Side-chain swaps in a nanobody designed against S-adenosylmethionine tRNA ribosyltransferase

The target, S-adenosylmethionine tRNA ribosyltransferase from Actinomycetes (possibly a single domain of it): MGLGEEIVDKLAARKPESSICPSDVARDHGDDWRDLMDDVRAAAAELAAAGTVIITQGDREVDMAAAKGPIRIRRGPKWQD

The starting nanobody, numbered sequentially along its chain: QVQLVESGGGLVQPGGSLRLSCAASRSIRIFFSIGWYRQAPGKERESVASHTFLGPIEYADSVKGRFTISRDNAKNTVYLQMNSLKPEDTAVYYCTTERWSSKTPSWGQGTQVTVSS

In silico complex, binder last:
């Protein structure tokens, strides 16, 4: 339903080893996209809890709740093609 | 921050149909959940229909098979199709949403549905 599916679609359109940031999803929603960053981060965290994606900073997988600063979203261990 | 405006209520005879609309001021794609509640005079507000991300659509037992929740992302609108209406469906109907970033629901002002002979 919405942002969660958009995250999955963005990752599916890229190579399996690629990553995206929350703004890559938020910017699809027009000029007010910065207002959506917390929503995209929350959707990514839900997908990470399900194993569909992982959250990274640099080369390390991190917990979204503990992360400070920019994060990347990558395909997770339960990703389905 | 998200404004919701319900419409489509009115007076209808038993057995009739109405379609309620809920126009959102923002894209409904940002919602974690969407739903409809109703409140009859002297009663507590009750859930009628809801849809949460990754979850099934849930209906109150009293409306199952008669009411259908749906959405149109292009119009930023949520709907409640109400068929086979009964006098006990008389209530103010409210649209509600939760954003992914917030657990506090946003509510519309409500639309009156009256089912009477």
């Amino acid at each position: 339903m919405g942002l969660g599916e958009e995250i999955v679609d963005k990752l599916a359109a890229r190579k399996p080893e690629s990553s995206i940031c929350p703004s890559d999803v938020a910017r699809d929603h027009g000029d007010d996209w910065r207002d959506l960053m917390d929503d995209v981060r929350a959707a990514a965290a839900e997908l990470a809890a399900a194993g569909t994606v992982i959250i990274t900073q640099g080369d390390r997988e991190v917990d979204m709740a503990a992360a400070k600063g920019p994060i990347r979203i990558r395909r997770g261990p339960k990703w389905q093609d | 921050q998200v404004q919701l405006v319900e419409s489509g209520g009115g007076l209808v005879q038993p057995g009739g149909s109405l379609r309620l609309s809920c126009a959102a001021s923002r894209s409904i794609r940002i919602f974690f959940s969407i739903g409809w509640y109703r409140q009859a005079p002297g009663k507590e507000r009750e859930s009628v229909a809801s849809h949460t991300f990754l979850g099934p659509i849930e209906y109150a037992d009293s409306v199952k098979g008669r009411f259908t929740i749906s959405r149109d992302n292009a119009k930023n609108t949520v709907y409640l199709q109400m068929n086979s209406l009964k006098p006990e469906d008389t209530a103010v109907y409210y649209c509600t949403t939760e954003r992914w970033s917030s657990k506090t629901p946003s509510w519309g002002q409500g639309t009156q549905v009256t089912v009477s002979s």

All structures and binding effects described here come from prediction rather than measurement.

1. From what the model says, S101N likely has little or no effect on binding. The swap replaces a small hydroxyl side chain in the binder's CDR3 with a somewhat larger amide. Neither version settles into a reliable position on the target, so there are no contacts to compare. The starting design remains the template, the best design so far and the basis of the next mutant.

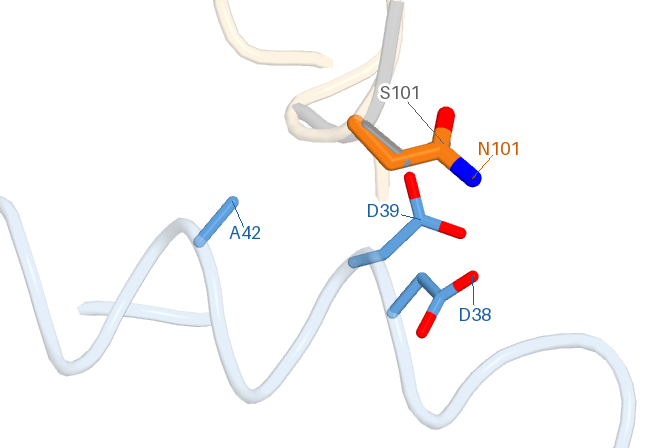
The S101N swap near target Asp38, Asp39 and Ala42, with the old side chain in gray, the new one in orange and target residues in blue. Each close-up shows one of several predicted models, with close polar atoms joined by dashes; the discussion ignores those that don't recur across predictions.

2. For the binder carrying W100I, predicted association with the target is favored over the template. With Trp100 in CDR3, the nanobody has no dependable placement, whereas Ile100 rests against Asp39, Ala42 and Ala43 on a target helix. The alanines offer a small nonpolar surface that suits isoleucine, and the double ring of tryptophan may be too large for the site. This mutant becomes the template.

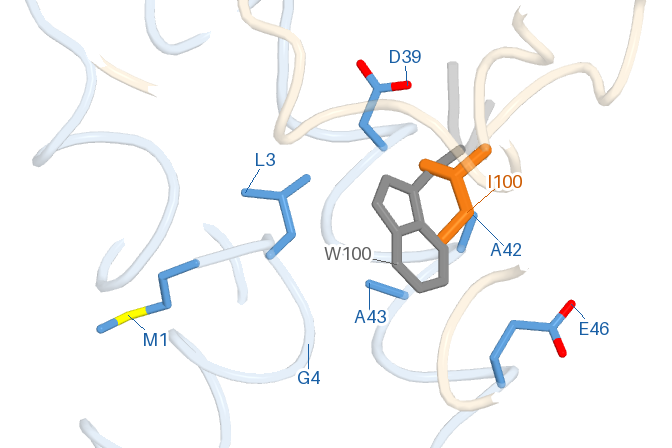
The W100I swap, with target Leu3, Asp39, Ala42 and Ala43 among the residues drawn.

3. Our calculations indicate that S27A/R29Y/R99L strongly disfavors complex formation. In the template's CDR1, Ser27 only grazes target His29, while Arg29 lies against Gly2 and His29, forms a salt bridge with Glu6 and shares a main-chain hydrogen bond with Leu3. Arg99 in CDR3 pairs with target Asp39 and hydrogen-bonds to the backbone of Asp35. The mutant lacks both charges and has no well-defined binding mode, but no single swap can be blamed. The template stays.

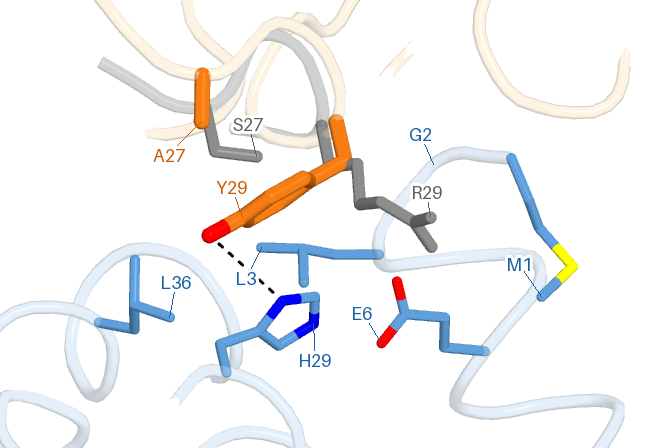
The R29Y and S27A swaps beside target Gly2, Leu3, Glu6 and His29.

4. According to the model, R29L/F53K/R99K likely diminishes binding greatly. Leucine cannot reproduce the ion pair with target Glu6, although lysine at binder position 99 keeps a positive charge. In CDR2, a charged chain replaces the Phe53 ring that covers target Gly4, Ala43 and Glu46. The mutant cannot be placed reliably, which leaves the separate effects unresolved, and it is dropped.

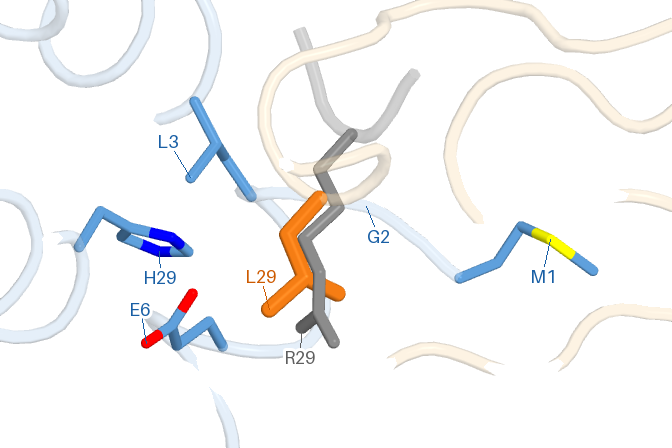
The R29L swap near target Gly2, Leu3, Glu6 and His29.

5. With S102R, predicted association is heavily disfavored relative to the template. The binder's Ser102, in CDR3, makes no lasting contact with the target, yet arginine here leaves the complex without a clear arrangement. The contacts do not explain this, though an altered loop shape is one possibility. Ser102 is retained.

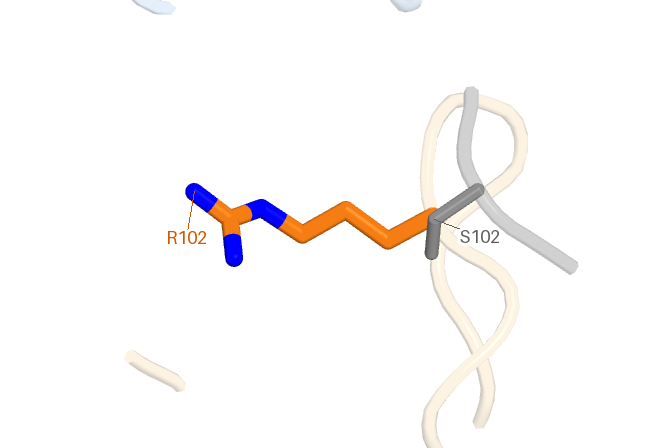
The S102R swap, with no target residue near enough to be drawn.

6. The calculations indicate that R29W strongly disfavors complex formation. The binder's Arg29 runs along target Gly2 and His29 toward Glu6, with its backbone bonded to Leu3, and tryptophan alone is enough to make the whole placement uncertain. A broad, rigid ring may fit poorly where a slender, flexible chain lies beside the target's N-terminus. The template is unchanged.

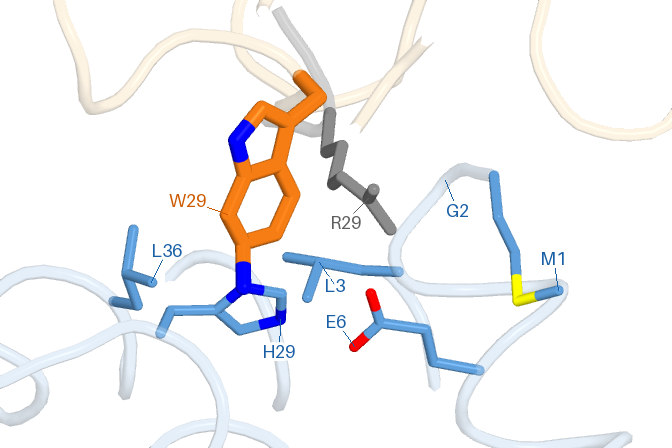
The R29W swap among target Gly2, Leu3, Glu6, His29 and Leu36.

7. From what the model says, G55R/E98K/I100Y likely enhances binding by a wide margin. Binder positions 55 (CDR2) and 98 (CDR3) have no persistent target contact before or after. Tyr100 keeps the isoleucine's contacts with Asp39, Ala42 and Ala43, reaches Leu3, and hydrogen-bonds to the backbone of Met1 and Gly4, linking the target's N-terminus to the helix. Elsewhere, binder Ile30 meets Leu3 and framework Arg71 meets Met1, while Phe53 leaves Ala43 and Arg99 keeps only its salt bridge to Asp39. Tyrosine is a plausible contributor, but the other swaps add positive charge opposite an acidic site, so the credit cannot be divided. All three enter the template.

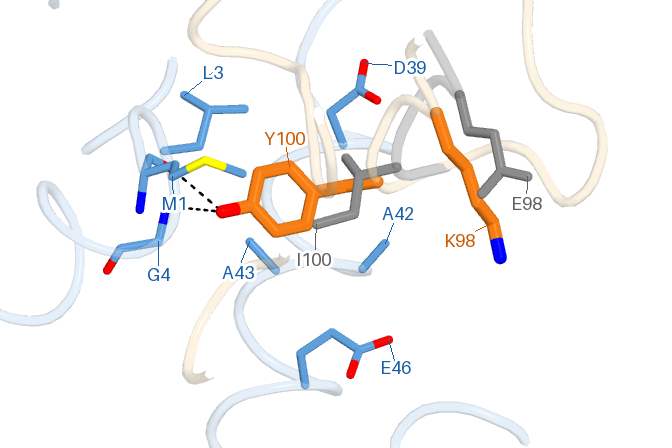
The I100Y and E98K swaps, shown with target Met1, Leu3, Gly4, Asp39, Ala42 and Ala43.

8. For the binder carrying F53L, computed association is far less favorable than for the template. Phe53 now spreads across target Met1, Gly4, Glu46 and Leu47, and with leucine no consistent binding mode remains. Both side chains are hydrophobic, which suggests that the breadth and flatness of the ring matter, perhaps because Gly4 leaves the target's backbone exposed. Phe53 is kept.

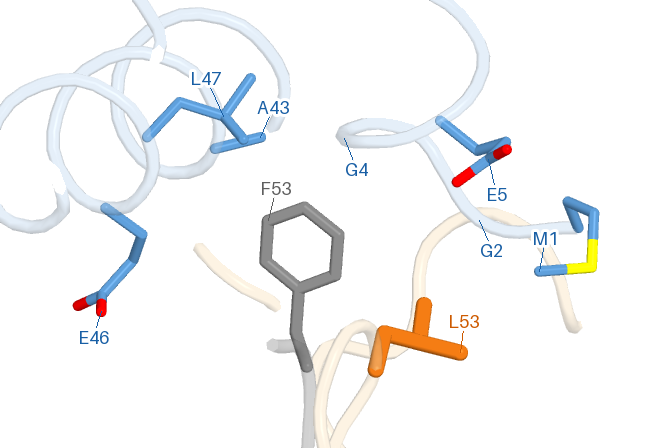
The F53L swap facing target Met1, Gly4, Glu46 and Leu47.

9. Our calculations indicate that I30Y sharply disfavors complex formation. Ile30, in the binder's CDR1, sits against target Leu3 and Asp39. Tyrosine keeps Leu3 but trades Asp39 for His29 and Leu36. The new contacts do not make up for the change, possibly because the longer ring fits less snugly than a compact, branched side chain. The swap is not adopted.

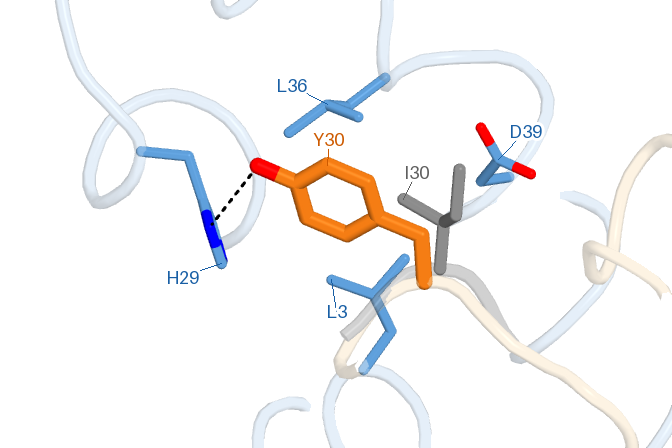
The I30Y swap with target Leu3, His29, Leu36 and Asp39.

10. In the model, R29H/R99Y/S101L likely weakens binding severely. The binder gives up the salt bridges from Arg29 to Glu6 and from Arg99 to Asp39. It also loses Ser101, which lies against target Asp38 and Asp39 and hydrogen-bonds to Asp39 through both side chain and backbone. Leucine has no hydroxyl to offer that acid, but any of the swaps could account for the mutant's uncertain placement. The template stands.

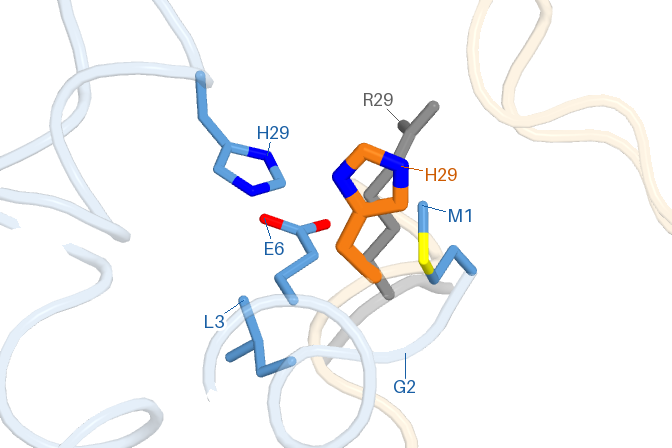
The R29H swap beside target Gly2, Leu3, Glu6 and His29.

11. The binder carrying Y100H is predicted to associate much less favorably than the template. His100 still touches target Leu3, Asp39 and Ala43, but loses Ala42 and the hydrogen bonds to the backbone of Met1 and Gly4. It bonds to Glu46 instead, and binder Arg26 gains a salt bridge with Asp35. The shorter, more polar ring apparently cannot span the site as tyrosine does, and the new polar contacts do not compensate. Tyr100 stays.

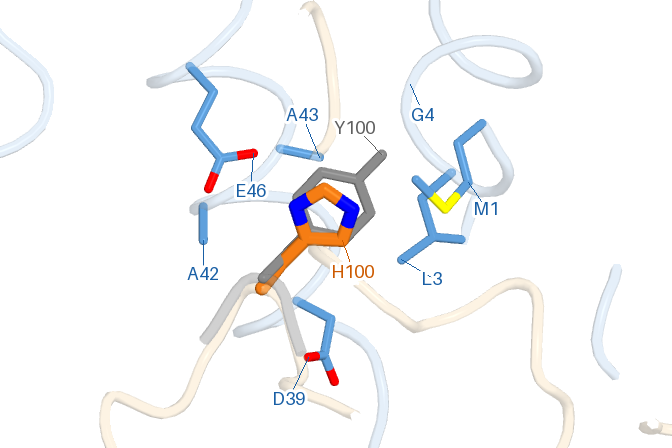
The Y100H swap amid target Met1, Leu3, Gly4, Asp39, Ala42, Ala43 and Glu46.

12. The calculations indicate that R29E is roughly neutral toward complex formation. Glu29 loses contact with target His29 and puts a like charge near Glu6, yet keeps the Gly2 contact and the main-chain bond to Leu3. Binder Phe31 adds a main-chain bond to Met1, which Tyr100 now also lies against. The salt bridge thus appears dispensable, and a flexible polar residue that preserves the backbone pairing may be sufficient. Without a gain, the template keeps Arg29.

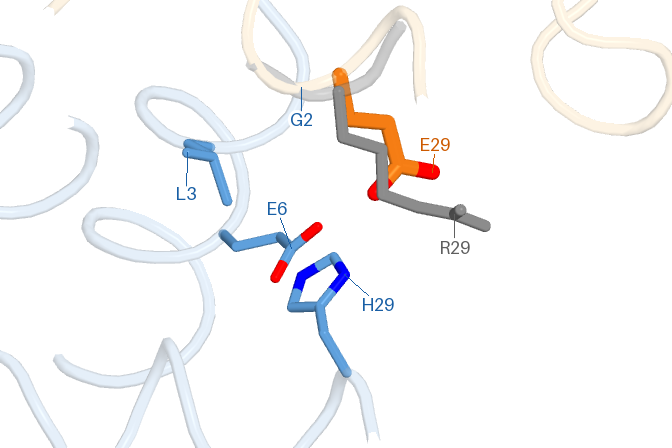
The R29E swap next to target Gly2, Leu3, Glu6 and His29.

13. From what the model says, R99S likely leaves binding about the same. The binder's Arg99 forms a salt bridge with target Asp39, which serine only brushes. This ion pair seems to contribute little, perhaps because it is exposed to water and Ser101 already supplies Asp39 with hydrogen bonds. The template is retained.

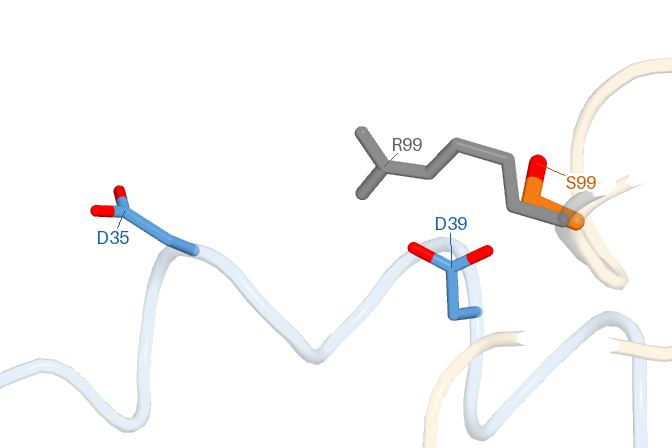
The R99S swap near target Asp35 and Asp39.

14. For R29P/I30G/F32S, modelled association is strongly disfavored relative to the template. All three swaps fall in CDR1. Proline lacks the amide hydrogen that may serve the pairing with target Leu3, glycine removes the side chain touching Leu3 and Asp39, and serine replaces the ring resting on Glu46. Any of these could explain why no reliable complex emerges, and none is carried forward.

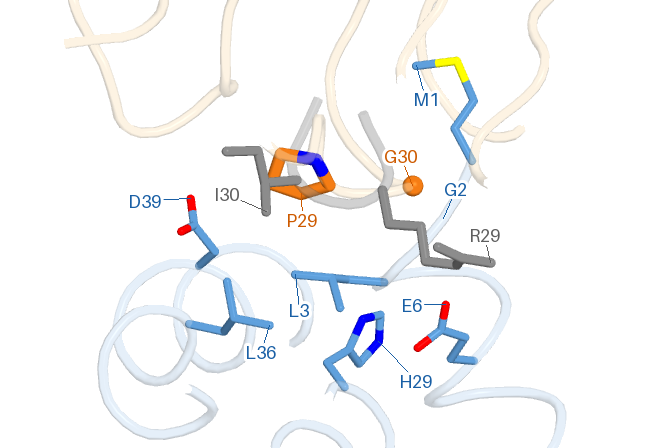
The R29P and I30G swaps, laid onto the template's pose, with target Gly2, Leu3, Glu6, His29 and Asp39.

15. Our calculations indicate that H51V disfavors complex formation. His51 in CDR2 only skims target Met1, and valine makes no regular target contact. Binder Arg26 and Arg99 gain salt bridges to Asp35, and Arg99 settles against Asp39, so the contacts poorly explain the decline. Histidine may help support the neighboring loop, and it stays in the template.

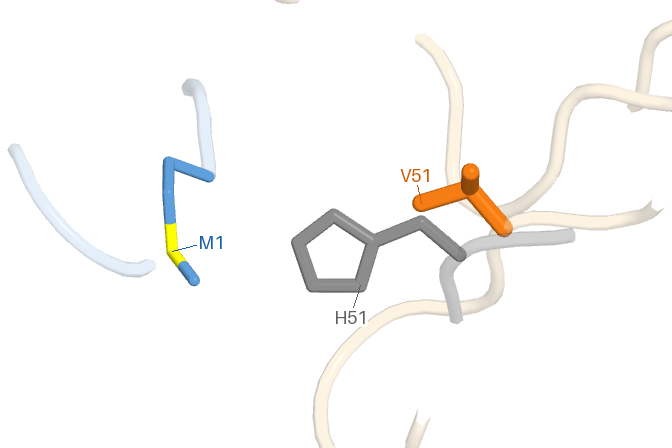
The H51V swap beside target Met1.

16. According to the model, R29M/F31W/F32Y likely diminishes binding a great deal. Methionine removes the charge at binder position 29, while the other swaps enlarge CDR1 rings, one that faintly touches target Met1 and one that lies on Glu46. The mutant has no convincing placement. Crowding is a possible cause, though no swap is isolated, and the template is unchanged.

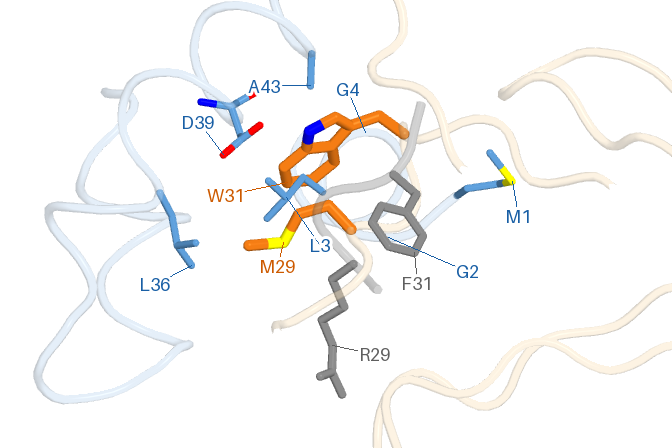
The R29M and F31W swaps, laid onto the template's pose, with target Met1, Gly2, Leu3 and Gly4.

17. With H51I/R99K/Y100F, predicted association falls far below that of the template. Ile51 loses the slight contact with target Met1, while Lys99 preserves the salt bridge to Asp39. Phe100 still covers Leu3, Asp39, Ala42 and Ala43 and adds Glu46, but the hydrogen bonds to Met1 and Gly4 disappear with the hydroxyl. This is consistent with a role for that group, although replacing His51 is itself costly in mutant 15. The swaps are discarded.

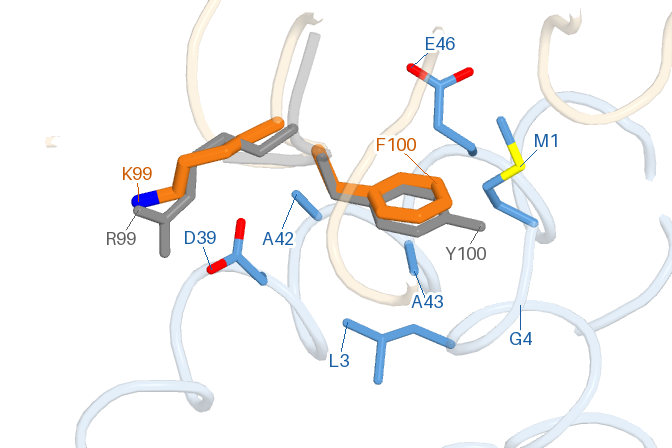
The Y100F and R99K swaps, with target Met1, Leu3, Gly4, Asp39, Ala42, Ala43 and Glu46.

18. The calculations indicate that F32N/F53Q/L54I strongly disfavors complex formation. Asn32 hardly reaches target Glu46, Gln53 retains only glancing contact with Met1 and Gly2, and Ile54 gives up the leucine's hold on Leu47 for a light touch on Glu46. Elsewhere, binder Arg29 loses Gly2, Ile30 loses Leu3 and Tyr100 loses its bond to Met1, although Arg26 pairs with Asp35. Together the swaps appear to strip away hydrophobic cover and loosen the interface, so the template stays.

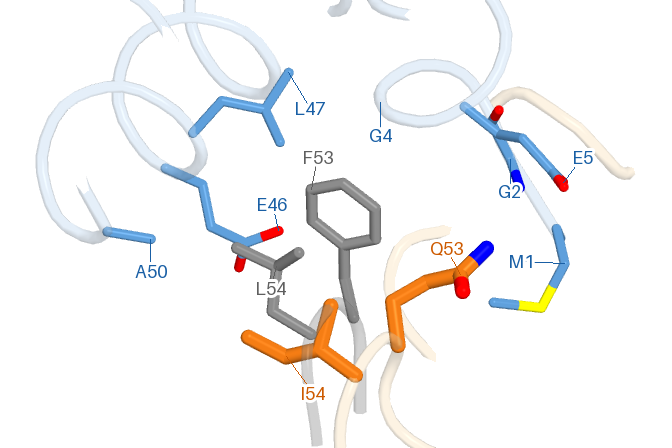
The F53Q and L54I swaps opposite target Met1, Gly2, Glu46 and Leu47.

The best design overall is mutant 7, which differs from the start by G55R/E98K/W100Y. It is predicted to bind far better than the starting design, with moderate confidence in its modelled interface.

Its sequence is: QVQLVESGGGLVQPGGSLRLSCAASRSIRIFFSIGWYRQAPGKERESVASHTFLRPIEYADSVKGRFTISRDNAKNTVYLQMNSLKPEDTAVYYCTTKRYSSKTPSWGQGTQVTVSS

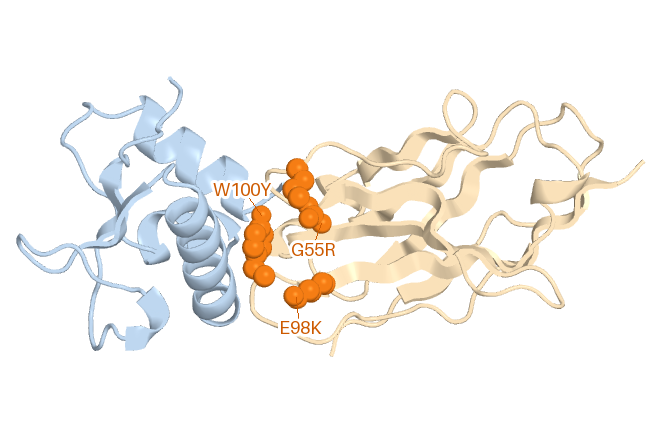
The whole final complex, with the target in pale blue, the binder in pale orange and the side chains that differ from the start as orange spheres.

The predictions favor a binder that bridges the target's N-terminal residues and the helical face from Asp38 to Leu47. At binder position 100 they favor tyrosine, which covers Leu3 and the alanines while hydrogen-bonding to the N-terminal backbone. They also favor a flat aromatic ring at 53 and a compact hydrophobic residue at 30. Position 29 accepts a flexible polar side chain of either charge, with its backbone paired to Leu3. Phe32 on Glu46, Leu54 on Leu47, Arg71 on Met1 and Ser101 on Asp39 complete the modelled interface, although their individual worth is unresolved, as is that of Arg55 and Lys98.

The swaps to avoid, by these predictions, are tryptophan at 29, tyrosine at 30, leucine at 53, and tryptophan or histidine at 100, along with valine at 51 and arginine at 102, despite the little contact those last positions make. Salt bridges seem secondary, since those to Glu6 and Asp39 can each be lost at little computed cost, and new ones to Asp35 rescue no mutant.